# A minibinder against ribosome hibernation promoting factor

The binder covered a stretch of β-sheet on ribosome hibernation promoting factor from Verrucomicrobiota, along with a neighbouring helix rich in arginine and lysine and part of the C-terminal tail. All structures and outcomes here were computed, not measured.

Target sequence: MKQHDVIISGHNMELTEAIKNMVHEKAEKLFEHDDHIIRMRVELDYDTHNSSHQAEFIAKGQLEVRGNDHFASAATNDLYKSIDDMVSKLDRMLRRRSRMNKVKRKDTHPVDIPAEIPKAS

Starting minibinder, 89 residues: LAYEVRLVERLLDQFSNPYARYAVRLARRMVERGASLAEIRRALAAFVRRYRGEGGEELEEAAEEILDIVYFLRSSPDIREAELERAAQ

Folding the sequences together gives this model.
């Protein structure tokens, strides 16, 4: 029986069983939609260092997919929402990858883009 | 390093919009030159603001995903080490 490999770590916060179960539940949706996923790594962080003195929960996710990796993060004042937003971003990437594999449009005629992009200084 | 540049460059395979693809190439060059996350974020925000109409959703997604790659790799070195080990197999 195939068991999905989800690695969860916490920084500046304690990983309760409730949090771990919630992460596994959200991750299962990704694995159900794509059987090329090898591993998912989730890092959760509680950050109190911001200008508004509002606490933020940062959820960082990495999907190891055969031949490619996807990365997403989200930060909100609600841990559940941060995890959900991060997972939704990864799901978007998986769906786009599927669409691009169906359409092999490699026509890359140069587009004239003005050189008005702000320079880093 | 080379791994960060390669991951950003691979985004070219995920986007067909010319403005999204340009944003990826711009970010790759900035990463190669050692630009900070703040510098990259600032440049991408300005580019998205300028070309939002032409770039549509793909440009916005590309900018967001570039920043996630850079942020993640620079803030989570353990994952970078795991990826190097996996690639060696």
């Amino acid at each position: 029986m195939k068991q999905h490999d989800v690695i969860i770590s916490g920084h500046n916060m304690e990983l309760t069983e409730a949090i771990k179960n919630m992460v596994h539940e959200k991750a299962e949706k990704l694995f159900e939609h794509d059987d090329h996923i090898i591993r998912m790594r989730v890092e959760l962080d509680y950050d109190t260092h911001n200008s508004s003195h509002q606490a933020e929960f940062i959820a960082k996710g990495q999907l190891e997919v055969r031949g490619n990796d996807h990365f997403a993060s989200a930060a909100t004042n609600d841990l559940y929402k941060s995890i959900d937003d991060m997972v939704s971003k990864l799901d978007r990437m998986l769906r786009r990858r599927s669409r691009m594999n169906k359409v092999k449009r490699k026509d890359t005629h140069p587009v004239d883009i003005p050189a008005e992009i702000p320079k880093a200084s | 390093l080379a791994y960060e540049v390669r991951l950003v460059e691979r985004l070219l395979d995920q986007f067909s919009n010319p403005y999204a693809r340009y944003a990826v190439r711009l970010a790759r060059r900035m990463v190669e030159r050692g630009a900070s996350l703040a510098e990259i974020r600032r440049a991408l925000a300005a580019f998205v603001r300028r070309y939002r109409g032409e770039g549509g959703e793909e440009l916005e997604e590309a900018a967001e995903e570039i920043l996630d790659i850079v942020y993640f790799l620079r803030s989570s070195p353990d994952i970078r080490e795991a990826e190097l080990e996996r690639a060696a197999q």

The binder's fourth helix lay across the sheet around target K60, F71 and S73, with its acidic side chains facing target K89, R92 and R96. Its fifth helix reached target R41, Q62 and D69. A script chose the swaps, and each variant was compared with the template, the best design up to that point. Residues are the binder's unless marked as the target's.

## 1. Q14→N/D68→Y

Q14 made a backbone hydrogen bond with target R96, while D68 hydrogen-bonded to target S73 and paired with target K89. Relative to the template, predicted binding deteriorated sharply. N14 made only glancing contacts, and Y68 packed against target F71 and M93 but could not form the salt bridge. A small acid probably suited this spot better, though either swap could have contributed.

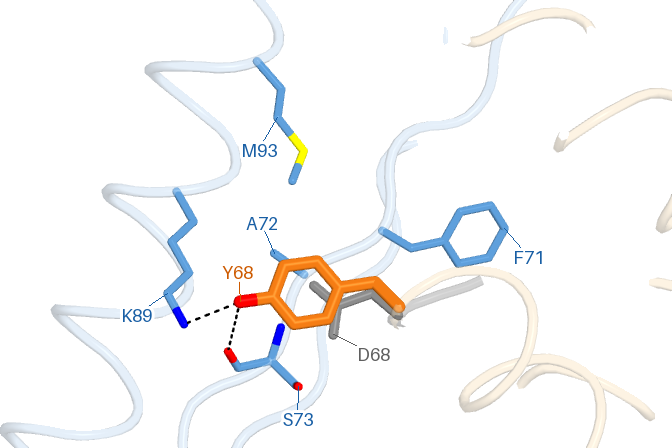
D68→Y near target F71, S73, K89 and M93, with the old side chain gray, the new one orange and target residues blue. The close-ups each come from a single predicted structure, whose polar contacts are dashed; the discussion ignores those that don't recur across predictions.

## 2. Y22→F/I79→Y

Y22 rested on target I113 and I117, and I79 on target R41 and Q62. Set against the template, this variant was predicted to be an equivalent binder and was not kept. F22 had no lasting contact and Y79 retained only target R41, suggesting that the lost packing was worth little.

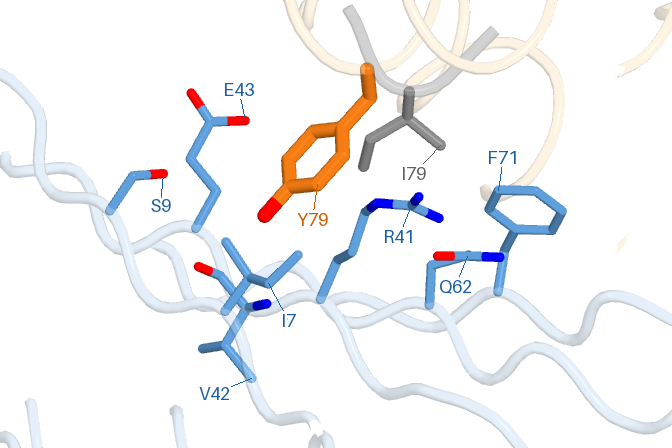
I79→Y near target R41, E43, Q62 and F71.

## 3. E60→A/F72→V

E60 had no stable target partner, whereas F72 lay against target K60, G61, Q62 and F71. The variant was predicted to bind far better and became the template. V72 still touched target K60 and F71, and the fifth helix gained contacts with target R41, V65 and F71. The smaller side chain may have let the binder settle onto the sheet, although an indirect effect of A60 could not be excluded.

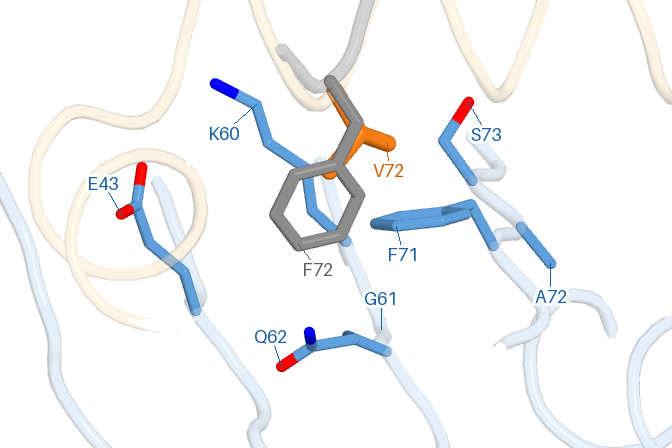
F72→V near target K60, Q62 and F71.

## 4. R29→Y/L44→G/E61→M

Of these, only E61 consistently met the target, leaning on its R92 and pairing with its R96. Carrying the swaps, the binder was greatly impaired in modelled binding. The pose shifted and M61 merely grazed target R96, though Y29 reached target I117. Glycine may also have loosened the third helix, so the lost charge need not have been the cause.

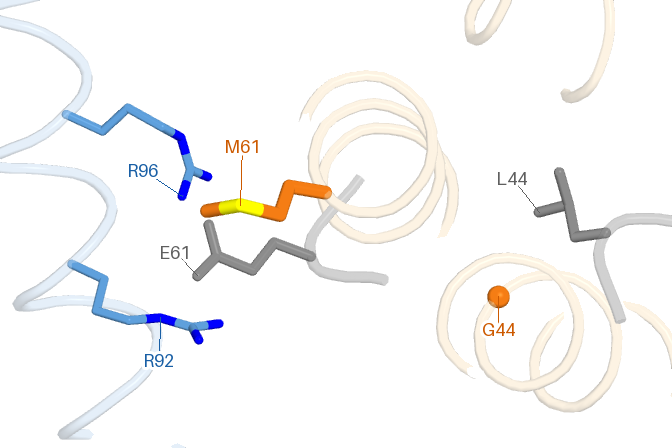
E61→M and L44→G, with target R92 and R96.

## 5. F47→I/E64→R

F47 had no persistent contact in this template, and E64 formed salt bridges with target K89 and R92. With these swaps, predicted binding stayed about where it was, and the template stood. R64 put a positive charge near target R92, so the original bridges appeared dispensable.

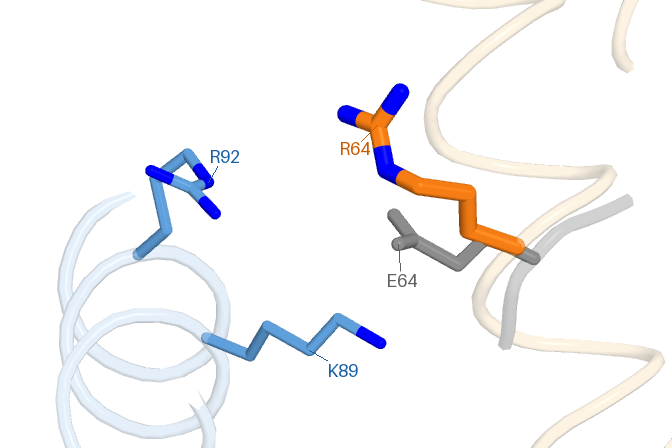
E64→R beside target K89 and R92.

## 6. A27→G/D78→E/E83→H

A27 made no regular target contact, and D78 sat near target E43. E83 hydrogen-bonded to target Q62 and lay against target F71 and the like-charged D69. Computed binding improved, and all three swaps entered the template. H83 kept the packing and hydrogen-bonded to target D69, while R10 gained a bond to target N68. Relief of repulsion at position 83 seemed the likeliest reason, since E78 stayed near target E43, but that swap was not tested alone.

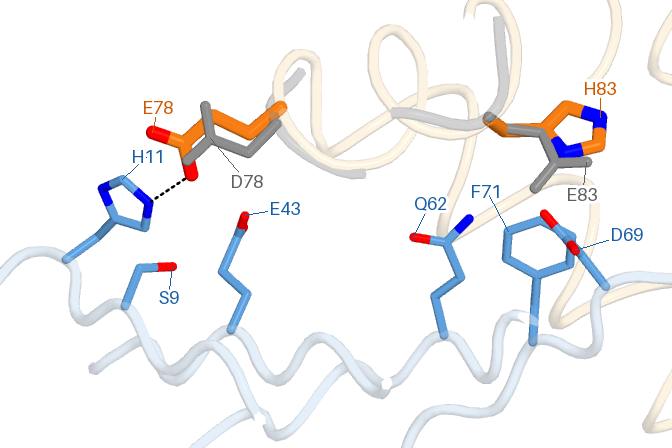
E83→H and D78→E near target E43, Q62, D69 and F71.

## 7. Y22→F/E61→Y/S75→P

Y22 by now had no firm contact, E61 paired with target R96, and S75 hydrogen-bonded to target K60. Set against the template, the variant was a much weaker binder in the prediction. F22 touched target I113, Y61 kept only its packing against target R92, and P75 lost the bonds to target K60. Proline may have distorted the end of the fourth helix, as I79 and H83 also lost contacts.

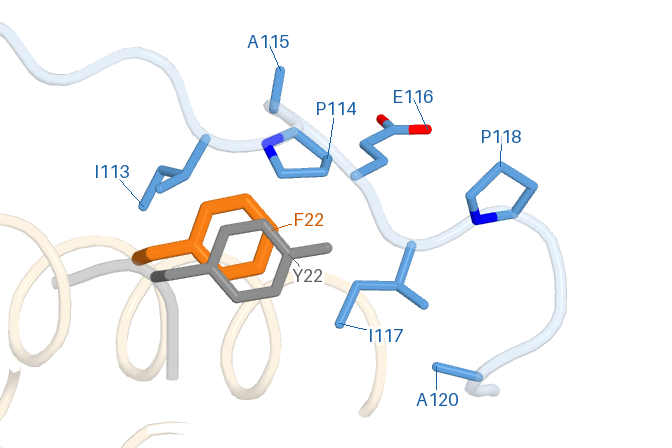
Y22→F near target I113, I117 and P118.

## 8. Q14→H/L73→V

Q14 had its backbone hydrogen bond with target R96, and L73 leaned on target F71. This variant was predicted to bind far worse. Yet H14 kept that bond and added one to target N68, and V73 still touched target F71, although H83 no longer did. The contacts did not explain so large a loss.

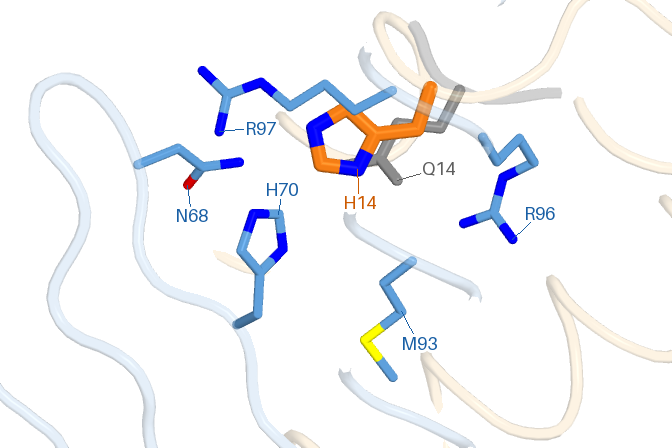
Q14→H near target N68, H70 and R96.

## 9. E64→Q/D68→W/S76→Y

E64 and D68 both paired with target K89, D68 also bonded to target S73, and S76 bonded to target E43. With these swaps, the binder was severely impaired in predicted binding. The pose moved, placing Q64 by target S73, W68 across target K60, Q62 and F71, and Y76 on target R41. Q14 and F15 lost hold of target R96. Tryptophan probably could not fit where aspartate had sat.

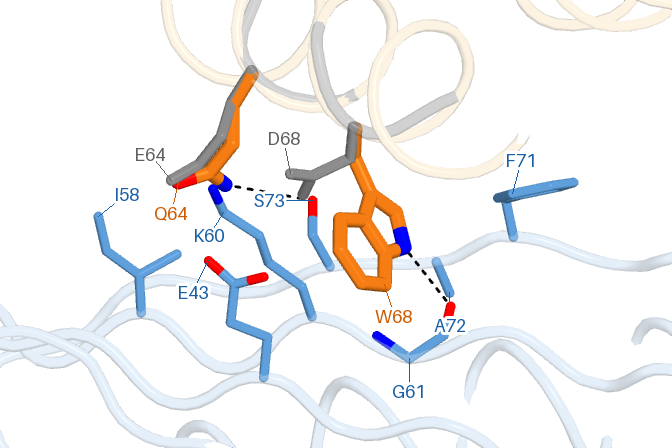
D68→W and E64→Q near target K60, F71 and S73, with the old binder laid onto the new pose.

## 10. S16→P/S76→A

Both were loop residues, with S16 brushing target R105 and S76 hydrogen-bonding to target E43. Here, expected binding stayed roughly level, and the template was retained. P16 made only light contact, while A76 nestled against target E43 and K60. The serine's hydrogen bond was apparently replaceable.

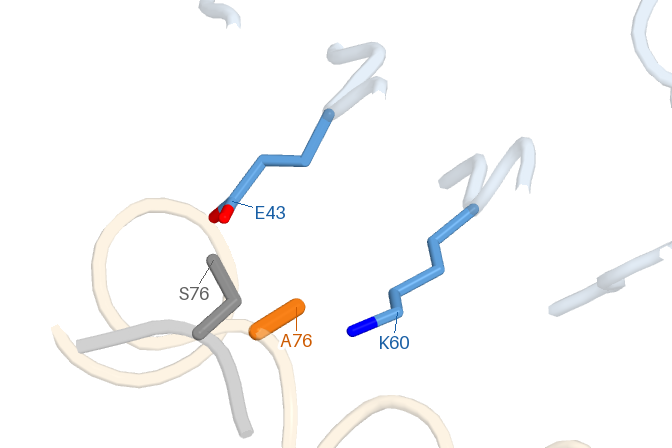
S76→A beside target E43 and K60.

## 11. F47→Y/A82→D/H83→E

F47 skimmed target P118, A82 rested on target R41, and H83 bonded to target D69. Relative to the template, modelled binding deteriorated. Y47 packed against target P118 and D82 gained a salt bridge with target R41, but D82 also sat near target E64, and E83 near target D69. Repulsion between these acids plausibly outweighed the new bridge.

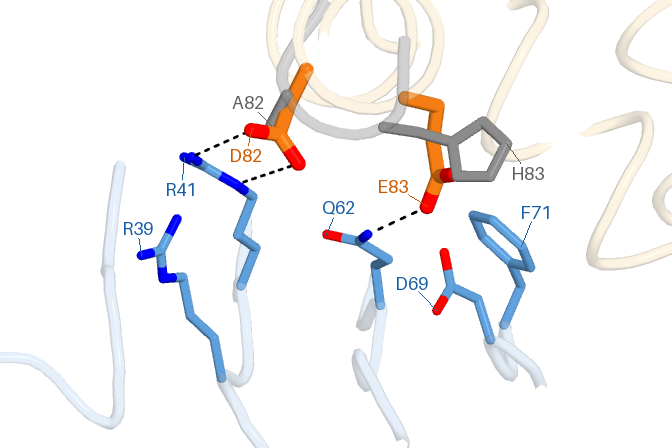
H83→E and A82→D near target R41, Q62, D69 and F71.

## 12. R10→F/E61→Q

R10 hydrogen-bonded to target N68, and E61 paired with target R96. The variant was computed to be about equivalent to the template, which stayed. F10 lay against target N68 and H70, and Q61 still touched target R92 but lost the salt bridge. Unless F10 compensated, losing that bridge was unlikely to explain variants 4 and 7 by itself.

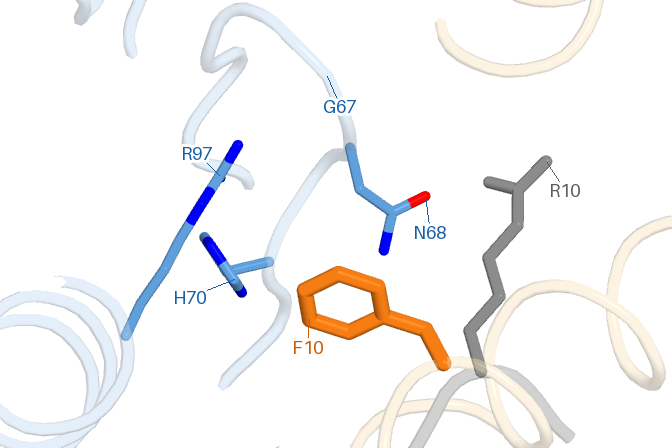
R10→F near target N68, H70 and R97.

## 13. E78→Q/A82→G/H83→F

E78 sat near target E43, A82 touched target R41, and H83 engaged target D69 and F71. The variant was predicted to bind about as well and was not adopted. Q78 and G82 made scant contact, while F83 preserved the packing without the hydrogen bond. Avoiding a negative charge at position 83 may therefore have mattered more than that bond.

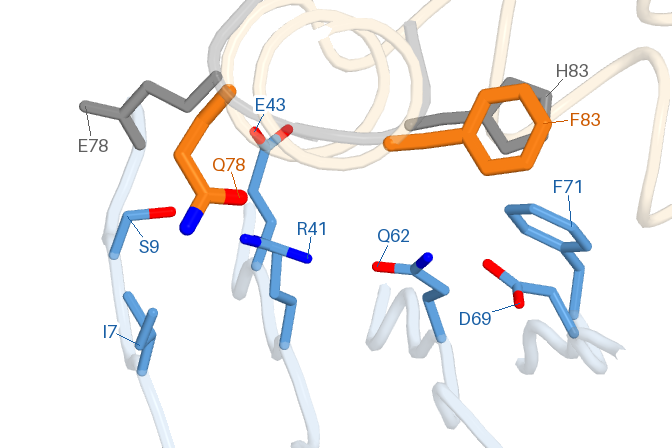
H83→F and E78→Q near target R41, E43, D69 and F71.

## 14. E64→V/S75→E/I79→V

E64 paired with target K89 and R92, S75 bonded to target K60, and I79 lay on target Q62 and F71. Carrying these swaps, the binder was heavily impaired in computed binding. V64 lost the bridges, E75 kept only a backbone bond, and V79 no longer reached target F71. A82 and H83 also lost packing. Since variant 5 had tolerated losing the same bridges, a poorly seated fifth helix seemed the better explanation.

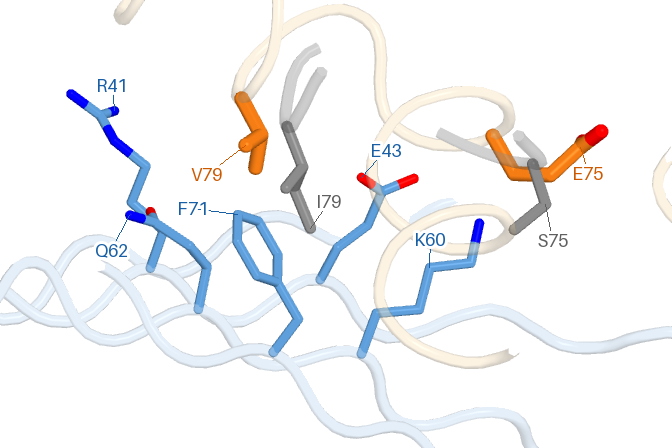
I79→V and S75→E near target K60, Q62 and F71.

## 15. S16→R/E65→D

S16 scarcely reached target R105, while E65 bridged target R92 and R96 and touched target M93. For this pair, predicted binding hardly moved, and the template remained. R16 met target M100, and D65 kept the glutamate's partners, suggesting that either acid could serve, although E64 lost target K89.

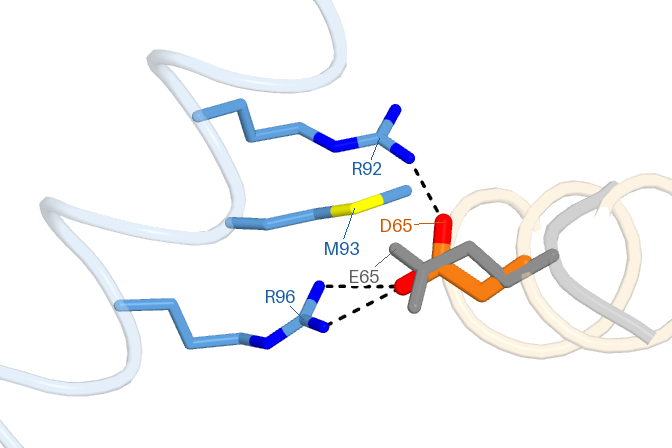
E65→D beside target R92, M93 and R96.

## 16. P18→I/E64→R

P18 rested on target I113, and E64 paired with target K89 and R92. Modelled binding was essentially unchanged, and neither swap was kept. I18 only grazed the target's tail, where Y22, R25 and R50 gained packing. R64 found no stable partner, again suggesting that the bridges from position 64 were expendable.

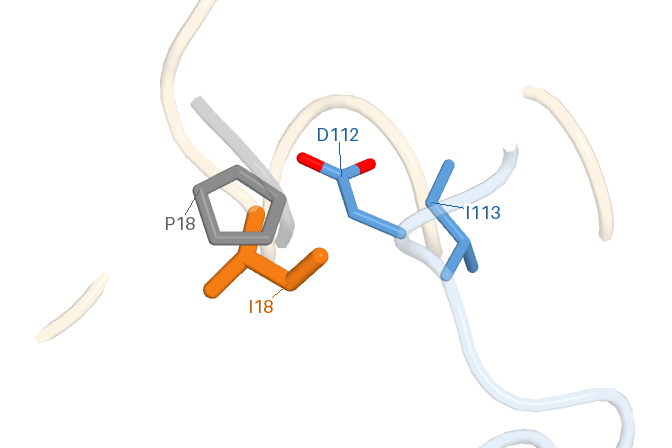
P18→I beside target D112 and I113.

## The resulting design and what the target wants

The best design was variant 6, which carried A27→G/E60→A/F72→V/D78→E/E83→H and was predicted to bind far better than the start.

Final sequence: LAYEVRLVERLLDQFSNPYARYAVRLGRRMVERGASLAEIRRALAAFVRRYRGEGGEELAEAAEEILDIVYVLRSSPEIREAHLERAAQ

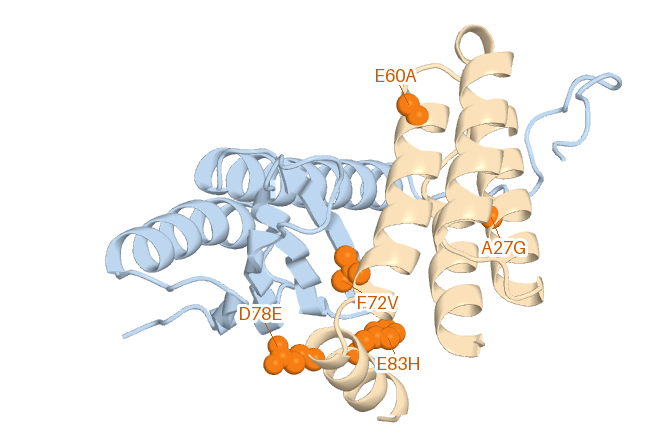
The final complex, with the target pale blue, the binder pale orange and the side chains that differ from the start as orange spheres.

The predictions favored an interface carried by the fourth and fifth helices, though the grouped swaps left each residue's role an inference. On the sheet, they favored compact side chains: aspartate at 68 against target S73 and K89, valine at 72 against target K60 and F71, and serine at 75 bonded to target K60. Around target F71, they favored leucine at 73, isoleucine at 79, and histidine or phenylalanine at 83. Facing the target's basic helix, either acid served at 65, while the salt bridges from 61 and 64 each appeared optional.

The predictions argued against large aromatics at 68, acids at 82 and 83, and helix-weakening residues such as glycine at 44 or proline at 75. Shortening 73 or 79 to valine also accompanied large predicted losses. Overall, they favored a close fit to the sheet, with no acid facing target D69, over additional salt bridges.